Side-chain changes in a minibinder against a Mycobacteriales terminase

Target, a terminase from Mycobacteriales (possibly a single domain): MNLQEPGQEFYDSVLAEFDFTGEPGKLAILERAARTTDRIAQLEQAAAQAPLMVKGSQGQQVISPLIAEARAQTSLLEKLIKALGLPATDEEELEKREKRTRAARKAANARWGARS

Starting minibinder, 64 residues: SRPMTRREIVELALDLIDDGSPRARELRKETKAKGMSRKEFLKFYLERMFGMEISSEELDRILQ

Folding the sequences together gives this model.
Amino acid sequence: MNLQEPGQEFYDSVLAEFDFTGEPGKLAILERAARTTDRIAQLEQAAAQAPLMVKGSQGQQVISPLIAEARAQTSLLEKLIKALGLPATDEEELEKREKRTRAARKAANARWGARS
Amino acid sequence: SRPMTRREIVELALDLIDDGSPRARELRKETKAKGMSRKEFLKFYLERMFGMEISSEELDRILQ
């Protein structure tokens, strides 16, 4: 497994806090998460040295595809972290809590409205 | 952190293409009718994704 510094630091930090002994599937997911961490760092580094706007296939200006790809890889990393049982970022966890609260209120309001 | 070298950018591009990343799949669809070789597609991908123009000679040296 050939990790760069960001991926290696992620890998080591997870194993410092979590024990995956006897769970080879989670170890494989951890390896993929570490490689995804490296890829995000590389994409962000490349985006910092490239134009923010580039030409699309029809000549129109669009936001850098490097930024778009970095966001896609970040979403993949979130899913891999969730599969390992690691906490999501505080912002993402807060959004999930807010969505659950709104859904519960909407469901409760629908039940009360149906009774009238 | 320091700027990525041209070799590092080519290696990242290959990684993204081999993984079938969303943008790589989109560009494959856009160029399907043109019948690009793998090398031609890699050059096209580098130009569109990274703004990087690279000669076939330099690319061959990096891939060697």

The target site is helical and mixes charged and polar residues with the nonpolar Leu43, Ala46, Pro65 and Leu66. In the binder's N-terminal loop, the backbones of Arg2 and Met4 hydrogen-bond to target Gln45 and Gln49, respectively. Binder helix 1 forms salt bridges to target Arg39 through Asp15 and Asp19, with Leu12 and Leu16 packed alongside. Binder helix 3 sets Met49 against target Pro65, and Phe50 against target Ala46 and Leu66.

All structures and effects on binding are computed estimates, untested by experiment. Each design is compared with the parent sequence, the best one found up to that point.

Consider Leu12→Phe/Phe50→Leu. Relative to the starting sequence, predicted affinity is sharply lowered. Binder Leu12 originally rests on target Gln42 and Leu43, and binder Phe50 on target Ala46 and Leu66, but the new design cannot be placed reliably. Crowding at one position or lost packing at the other could be responsible.

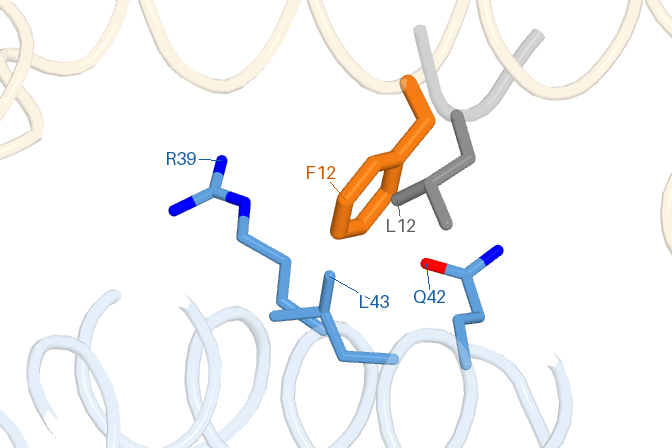
Leu12→Phe near target Arg39, Gln42 and Leu43, with the old side chain gray, the new one orange and target residues blue. In every panel, a dashed line is a polar contact in that particular model; a bond that most other predictions lack is treated as absent in the text.

The Asp18→Glu/Asp19→Glu/Arg23→Met form is predicted to grip the target more tightly. In binder helix 2, Arg23 only grazes target Glu69, whereas Met23 packs against it and makes a backbone hydrogen bond. Binder Glu19 keeps the salt bridge to target Arg39, packing on that arginine passes to binder Asp15, and position 18 has no lasting contact in either form. The closer fit at Glu69 is a plausible cause, although no change is isolated. All three enter the parent sequence.

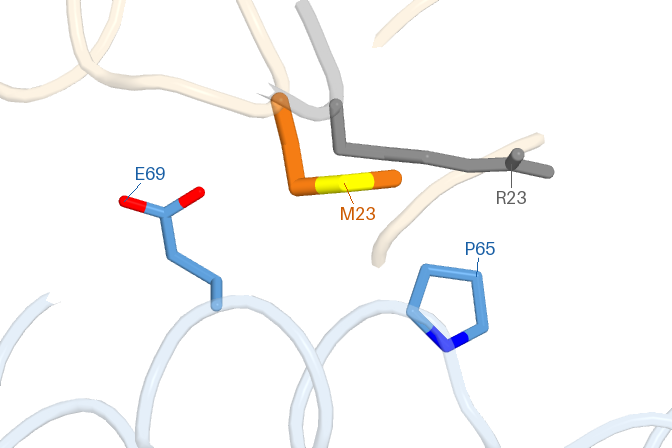
Arg23→Met near target Pro65 and Glu69.

With Pro3→Leu/Ile9→Asn, modeled affinity is diminished versus the parent sequence. Binder Leu3 packs against target Gln49, which the proline only brushes, and the light contact of binder position 9 moves from target Gln49 to Ala46. Binder Leu12 and Met49 also gain packing, so the contacts do not explain the decline. Losing proline's rigidity in the loop or isoleucine's nonpolar bulk in helix 1 may matter.

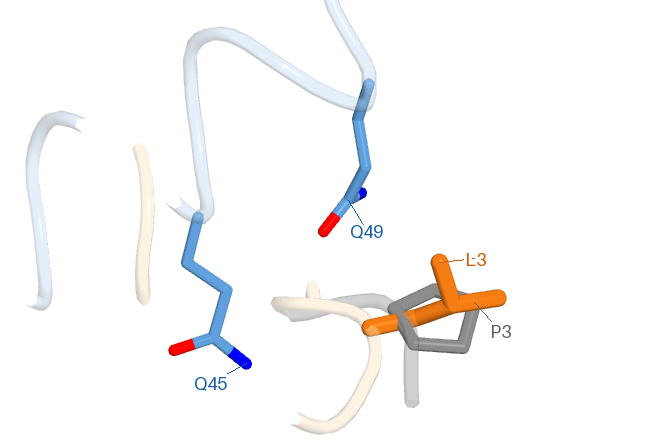
Pro3→Leu beside target Gln45 and Gln49.

Computationally, the binder carrying Ser1→Leu/Met23→Ser/Met49→Phe binds much less favorably than the parent sequence. Binder Leu1 gains packing on target Gln45, and Phe49 stays on target Pro65. Binder Ser23 also meets that proline but lacks methionine's contacts with target Glu69, while binder Pro22 leaves target Ala72. These losses at the start of helix 2 may outweigh the gains, which include new packing by binder Leu16.

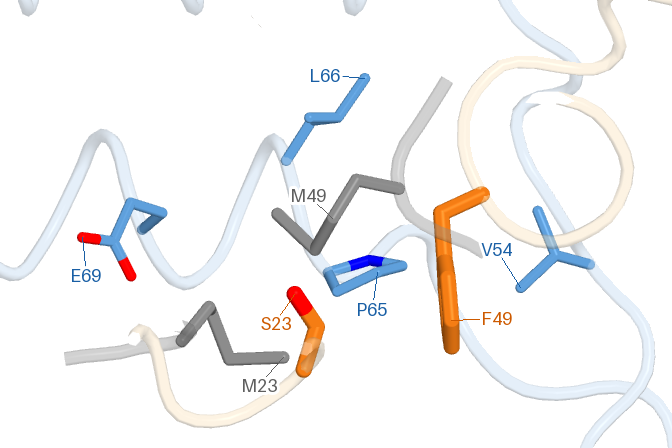
Met49→Phe and Met23→Ser with target Val54, Pro65, Leu66 and Glu69.

When Met4→His/Glu19→Leu/Phe50→Tyr is introduced into the parent sequence, predicted binding declines steeply. No dependable model of the complex results. Binder Leu19 cannot keep the salt bridge to target Arg39, and the other changes bring polar groups to side chains that previously lay against target Ala46. Any of these could contribute.

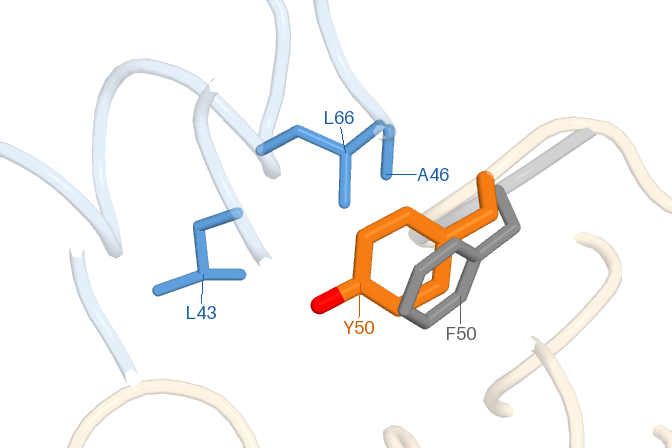
Phe50→Tyr, overlaid on the parent's pose, with target Leu43, Ala46 and Leu66.

Consider Ser21→Trp/Met23→His/Met49→His. Expected affinity falls far below that of the parent sequence. In the parent, binder Ser21 and Met23 both engage target Glu69, and binder Met49 covers target Pro65. Rigid rings may fit poorly in place of these small or flexible side chains, but the new arrangement is too uncertain to tell.

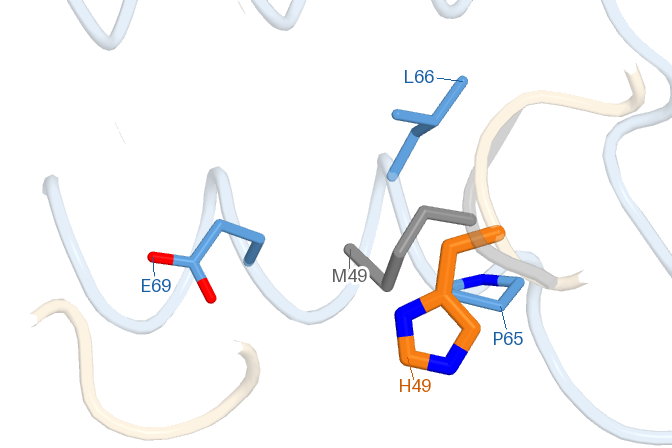
Met49→His, overlaid on the parent's pose, with target Pro65, Leu66 and Glu69.

The Phe50→Val form is predicted to hold the target far less tightly. This change alone leaves the binder without a well-defined placement. Valine is nonpolar but short and branched near the backbone, so it probably cannot span target Ala46 and Leu66 as the phenyl ring does.

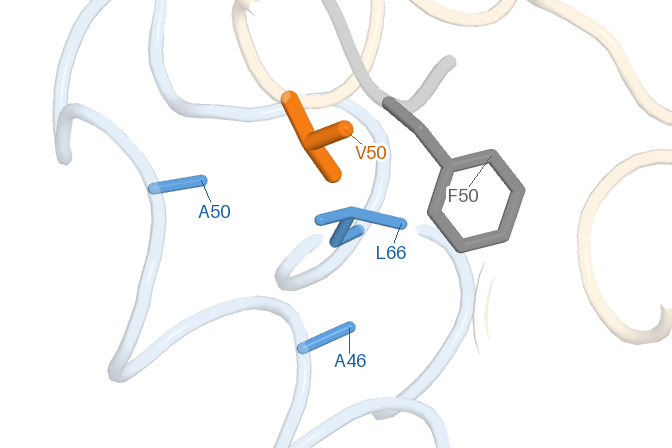
Phe50→Val near target Ala46, Ala50 and Leu66.

For Ser1→Asn/Leu12→Phe/Leu16→Ile, computed affinity is greatly diminished. In the parent sequence, binder Leu12 lies on target Gln42, while Ser1 and Leu16 make only glancing contacts; the new contacts cannot be assigned. Both designs containing Phe12 fare badly, which suggests limited room there, although neither tests it alone.

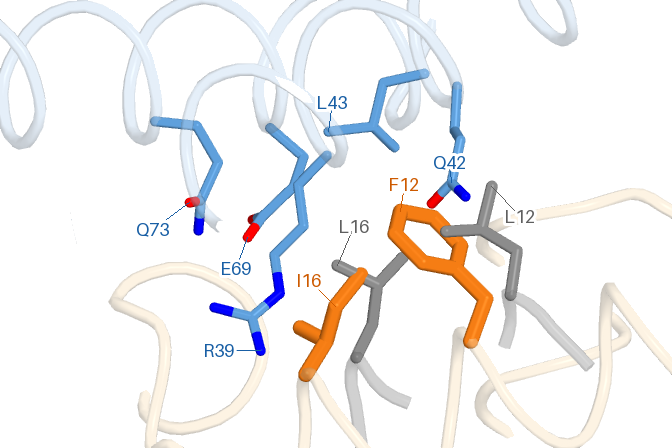
Leu12→Phe and Leu16→Ile with target Arg39, Gln42, Leu43, Glu69 and Gln73.

In the calculations, the binder carrying Leu12→Asn binds very unfavorably compared with the parent sequence. Leucine's packing against target Gln42 gives way to a complex with no reliable geometry. Asparagine is shorter, polar and less suited to a helix, so this position appears to need nonpolar bulk even though it faces a glutamine.

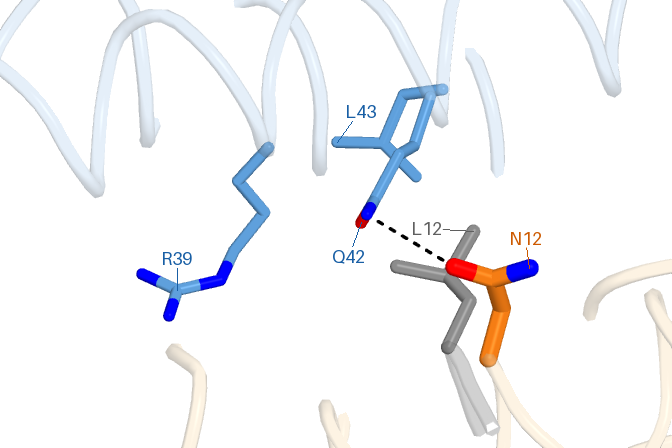
Leu12→Asn near target Arg39, Gln42 and Leu43.

When Arg2→Asn/Met4→Gly is introduced, modeled binding drops sharply. The parent's loop makes backbone hydrogen bonds to target Gln45 and Gln49, with binder Met4 lying across target Gln45 and Ala46. The new design has no trustworthy pose. Glycine removes the methionine side chain and adds flexibility, which may also unsettle the backbone bonds, though Asn2 could share responsibility.

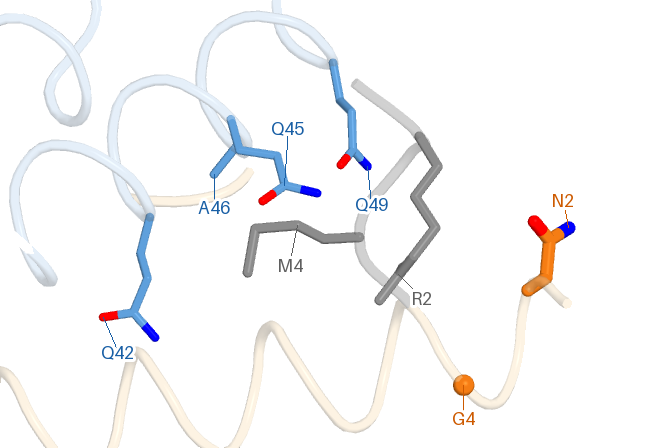
Met4→Gly and Arg2→Asn, overlaid on the parent's pose, with target Gln42, Gln45, Ala46 and Gln49.

Consider Ile9→His/Glu19→Asn/Met49→Phe. Relative to the parent sequence, predicted affinity is lowered. Binder His9 stays peripheral and Phe49 retains contact with target Pro65, but neutral Asn19 gives up the salt bridge to target Arg39. Elsewhere in the binder, Asp15 and Pro22 lose packing and Met23 loses its backbone hydrogen bond. Added packing by binder Met4, Leu12 and Leu16 apparently does not compensate.

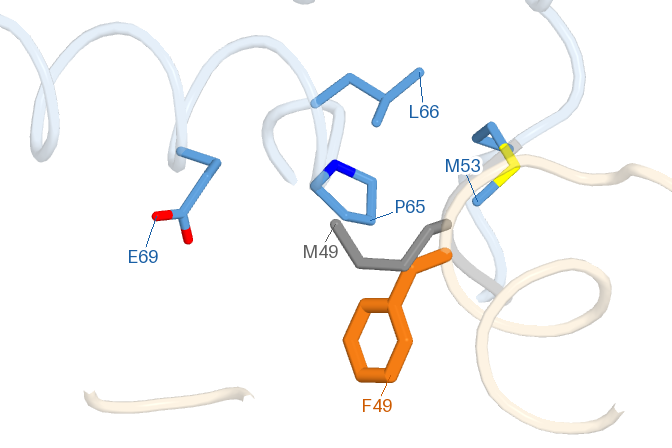
Met49→Phe with target Met53, Pro65, Leu66 and Glu69.

The Pro3→Thr form is expected to grip the target less tightly. Either residue only skims target Gln45 and Gln49. Binder Leu12 and Leu16 gain packing on target Arg39, while binder Pro22 parts from target Ala72. Since both replacements of Pro3 accompany a decline, proline may serve mainly to shape the loop between binder Arg2 and Met4.

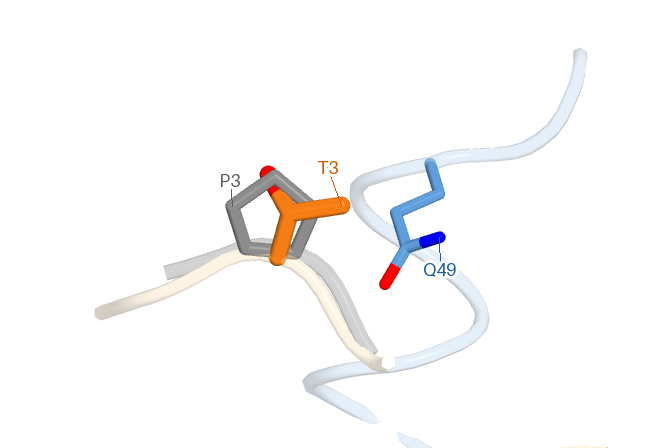
Pro3→Thr beside target Gln49.

With Met23→Ala/Phe50→Tyr, predicted affinity is much diminished. The binder's position on the target becomes uncertain. Alanine removes most of the side chain that lies on target Glu69, and tyrosine would bring a hydroxyl toward the nonpolar target Ala46 and Leu66. The result fits the other substitutions of binder Phe50 without isolating its role.

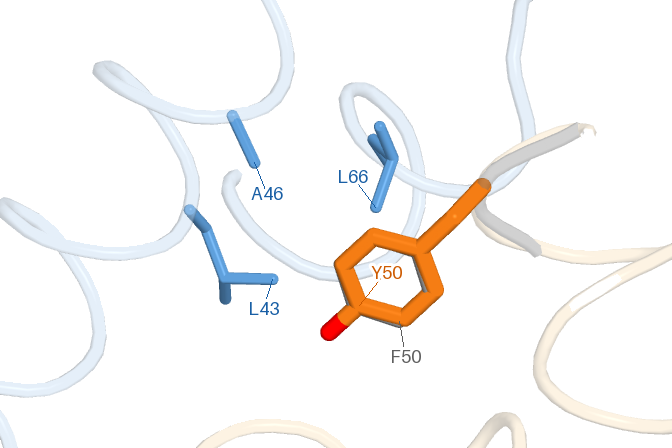
Phe50→Tyr, superimposed on the parent's pose, near target Leu43, Ala46 and Leu66.

Computationally, the binder carrying Met23→Glu binds favorably compared with the parent sequence. The local contacts do not account for this: methionine's interactions with target Glu69 give way to a close approach of like charges, and binder Pro22 leaves target Ala72. Gains elsewhere may compensate, as binder Asp15 forms a salt bridge with target Arg35, and binder Met4 and Leu12 pack on target Gln42 and Leu43, respectively. Glu23 is carried forward.

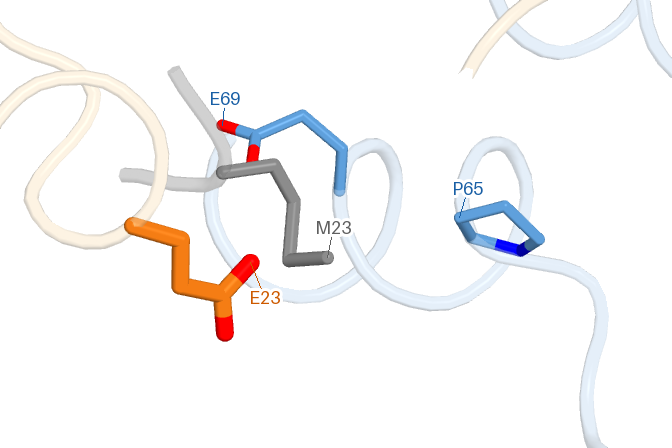
Met23→Glu near target Pro65 and Glu69.

When Leu27→Phe is introduced into this new parent sequence, predicted binding declines greatly. Leu27, in binder helix 2, has no persistent target contact, whereas Phe27 reaches target Pro65 and the binder shifts. Some contacts form, including a backbone hydrogen bond from binder Glu23 to target Glu69, but binder Asp15 loses target Arg35 and binder Leu12 trades target Leu43 for Arg39. The larger ring seems to push the binder into a poorer overall fit.

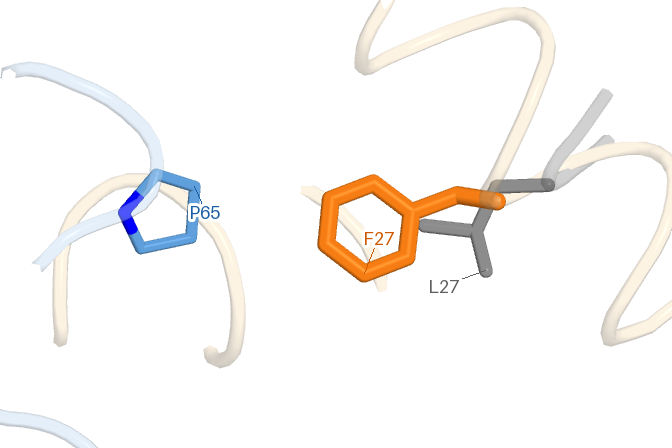
Leu27→Phe beside target Pro65, with the parent binder overlaid on the new pose.

Consider Ser21→Ala/Glu23→Met. Relative to the parent sequence, computed affinity is raised. Binder Met23 regains its packing and backbone hydrogen bond with target Glu69, and binder Pro22 returns to target Ala72, while the contacts gained with Glu23 disappear. Binder Ala21, in the loop before helix 2, gives up serine's hydrogen bond to target Glu69 and only brushes that residue and Gln73. Yet Ala21 is the sole difference from the earlier, lower-ranked Met23 parent, so it appears beneficial for reasons the contacts do not reveal. Both changes are kept.

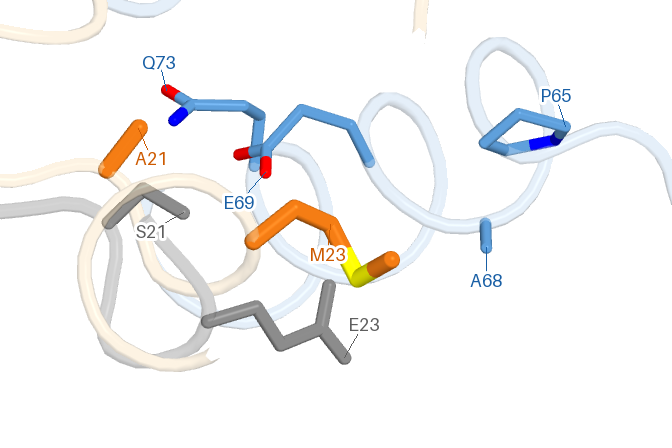
Glu23→Met and Ser21→Ala with target Pro65, Ala68, Glu69 and Gln73.

The Asp15→Gln/Ala21→Leu form is predicted to grip the target much less tightly. Binder Gln15 offers target Arg39 a hydrogen bond in place of a salt bridge and packing. Binder Leu21 settles on target Glu69, while binder Met23 moves from there to target Pro65 and binder Pro22 loses target Ala72. Both the missing charge and displacement by the larger Leu21 are plausible causes.

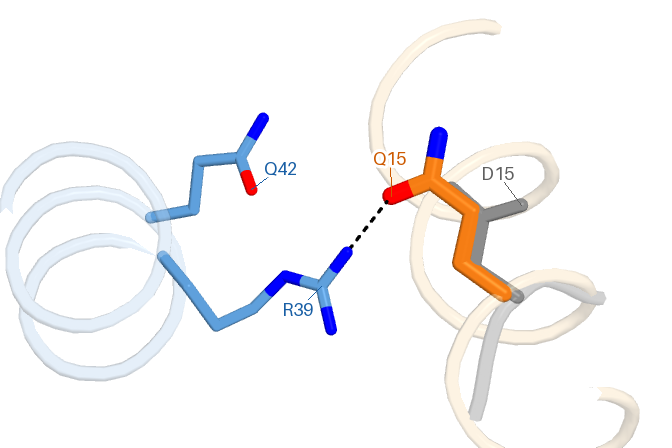
Asp15→Gln near target Arg39 and Gln42, with the parent binder overlaid on the new pose.

For Leu12→Thr/Glu19→Trp, modeled affinity is severely diminished versus the parent sequence. No convincing bound arrangement emerges. Threonine offers less nonpolar surface than leucine for target Gln42, and tryptophan cannot replace the salt bridge to target Arg39. Their separate effects are unknown.

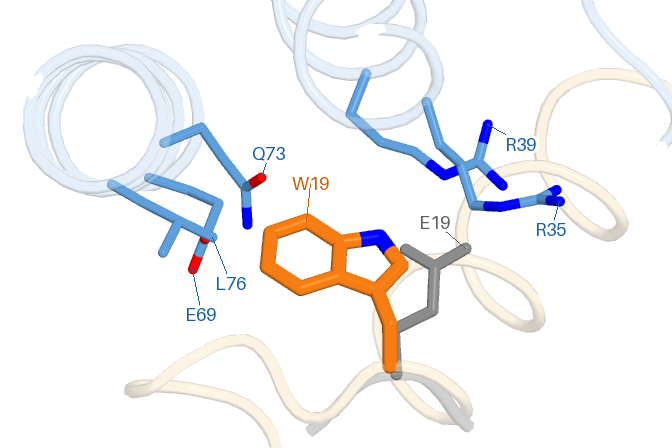
Glu19→Trp, overlaid on the parent's pose, with target Arg35, Arg39, Glu69, Gln73 and Leu76.

The best design overall carries Asp18→Glu/Asp19→Glu/Ser21→Ala/Arg23→Met. Its interface is modeled with confidence, and its predicted binding is far better than that of the starting binder.

Final sequence: SRPMTRREIVELALDLIEEGAPMARELRKETKAKGMSRKEFLKFYLERMFGMEISSEELDRILQ

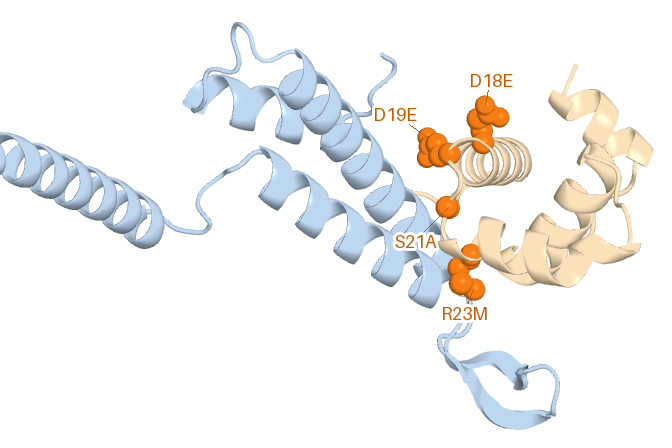
The final complex, with the target pale blue, the binder pale orange and side chains that differ from the start as orange spheres.

The predictions favor a binder that combines well-fitted nonpolar side chains with negative charge facing target Arg39. The clearest preferences, each supported by a single change, are binder Phe50 over target Ala46 and Leu66, binder Leu12 against target Gln42, and proline at binder position 3. Acidic residues at binder positions 15 and 19 and methionines at 4 and 49 also appear favored, although that evidence comes from combined changes. Near target Glu69, the preferred binder combination is a small Ala21 with Met23, though glutamate outranks methionine at 23 when position 21 is serine.

The predictions argue against a short or polar side chain at binder position 12 or 50, neutralizing the acids that face target Arg39, loosening the N-terminal loop, and adding bulk at binder position 27 or, less certainly, 21. Several designs gain contacts yet rank lower, so new packing is expected to help only when the rest of the interface remains well seated.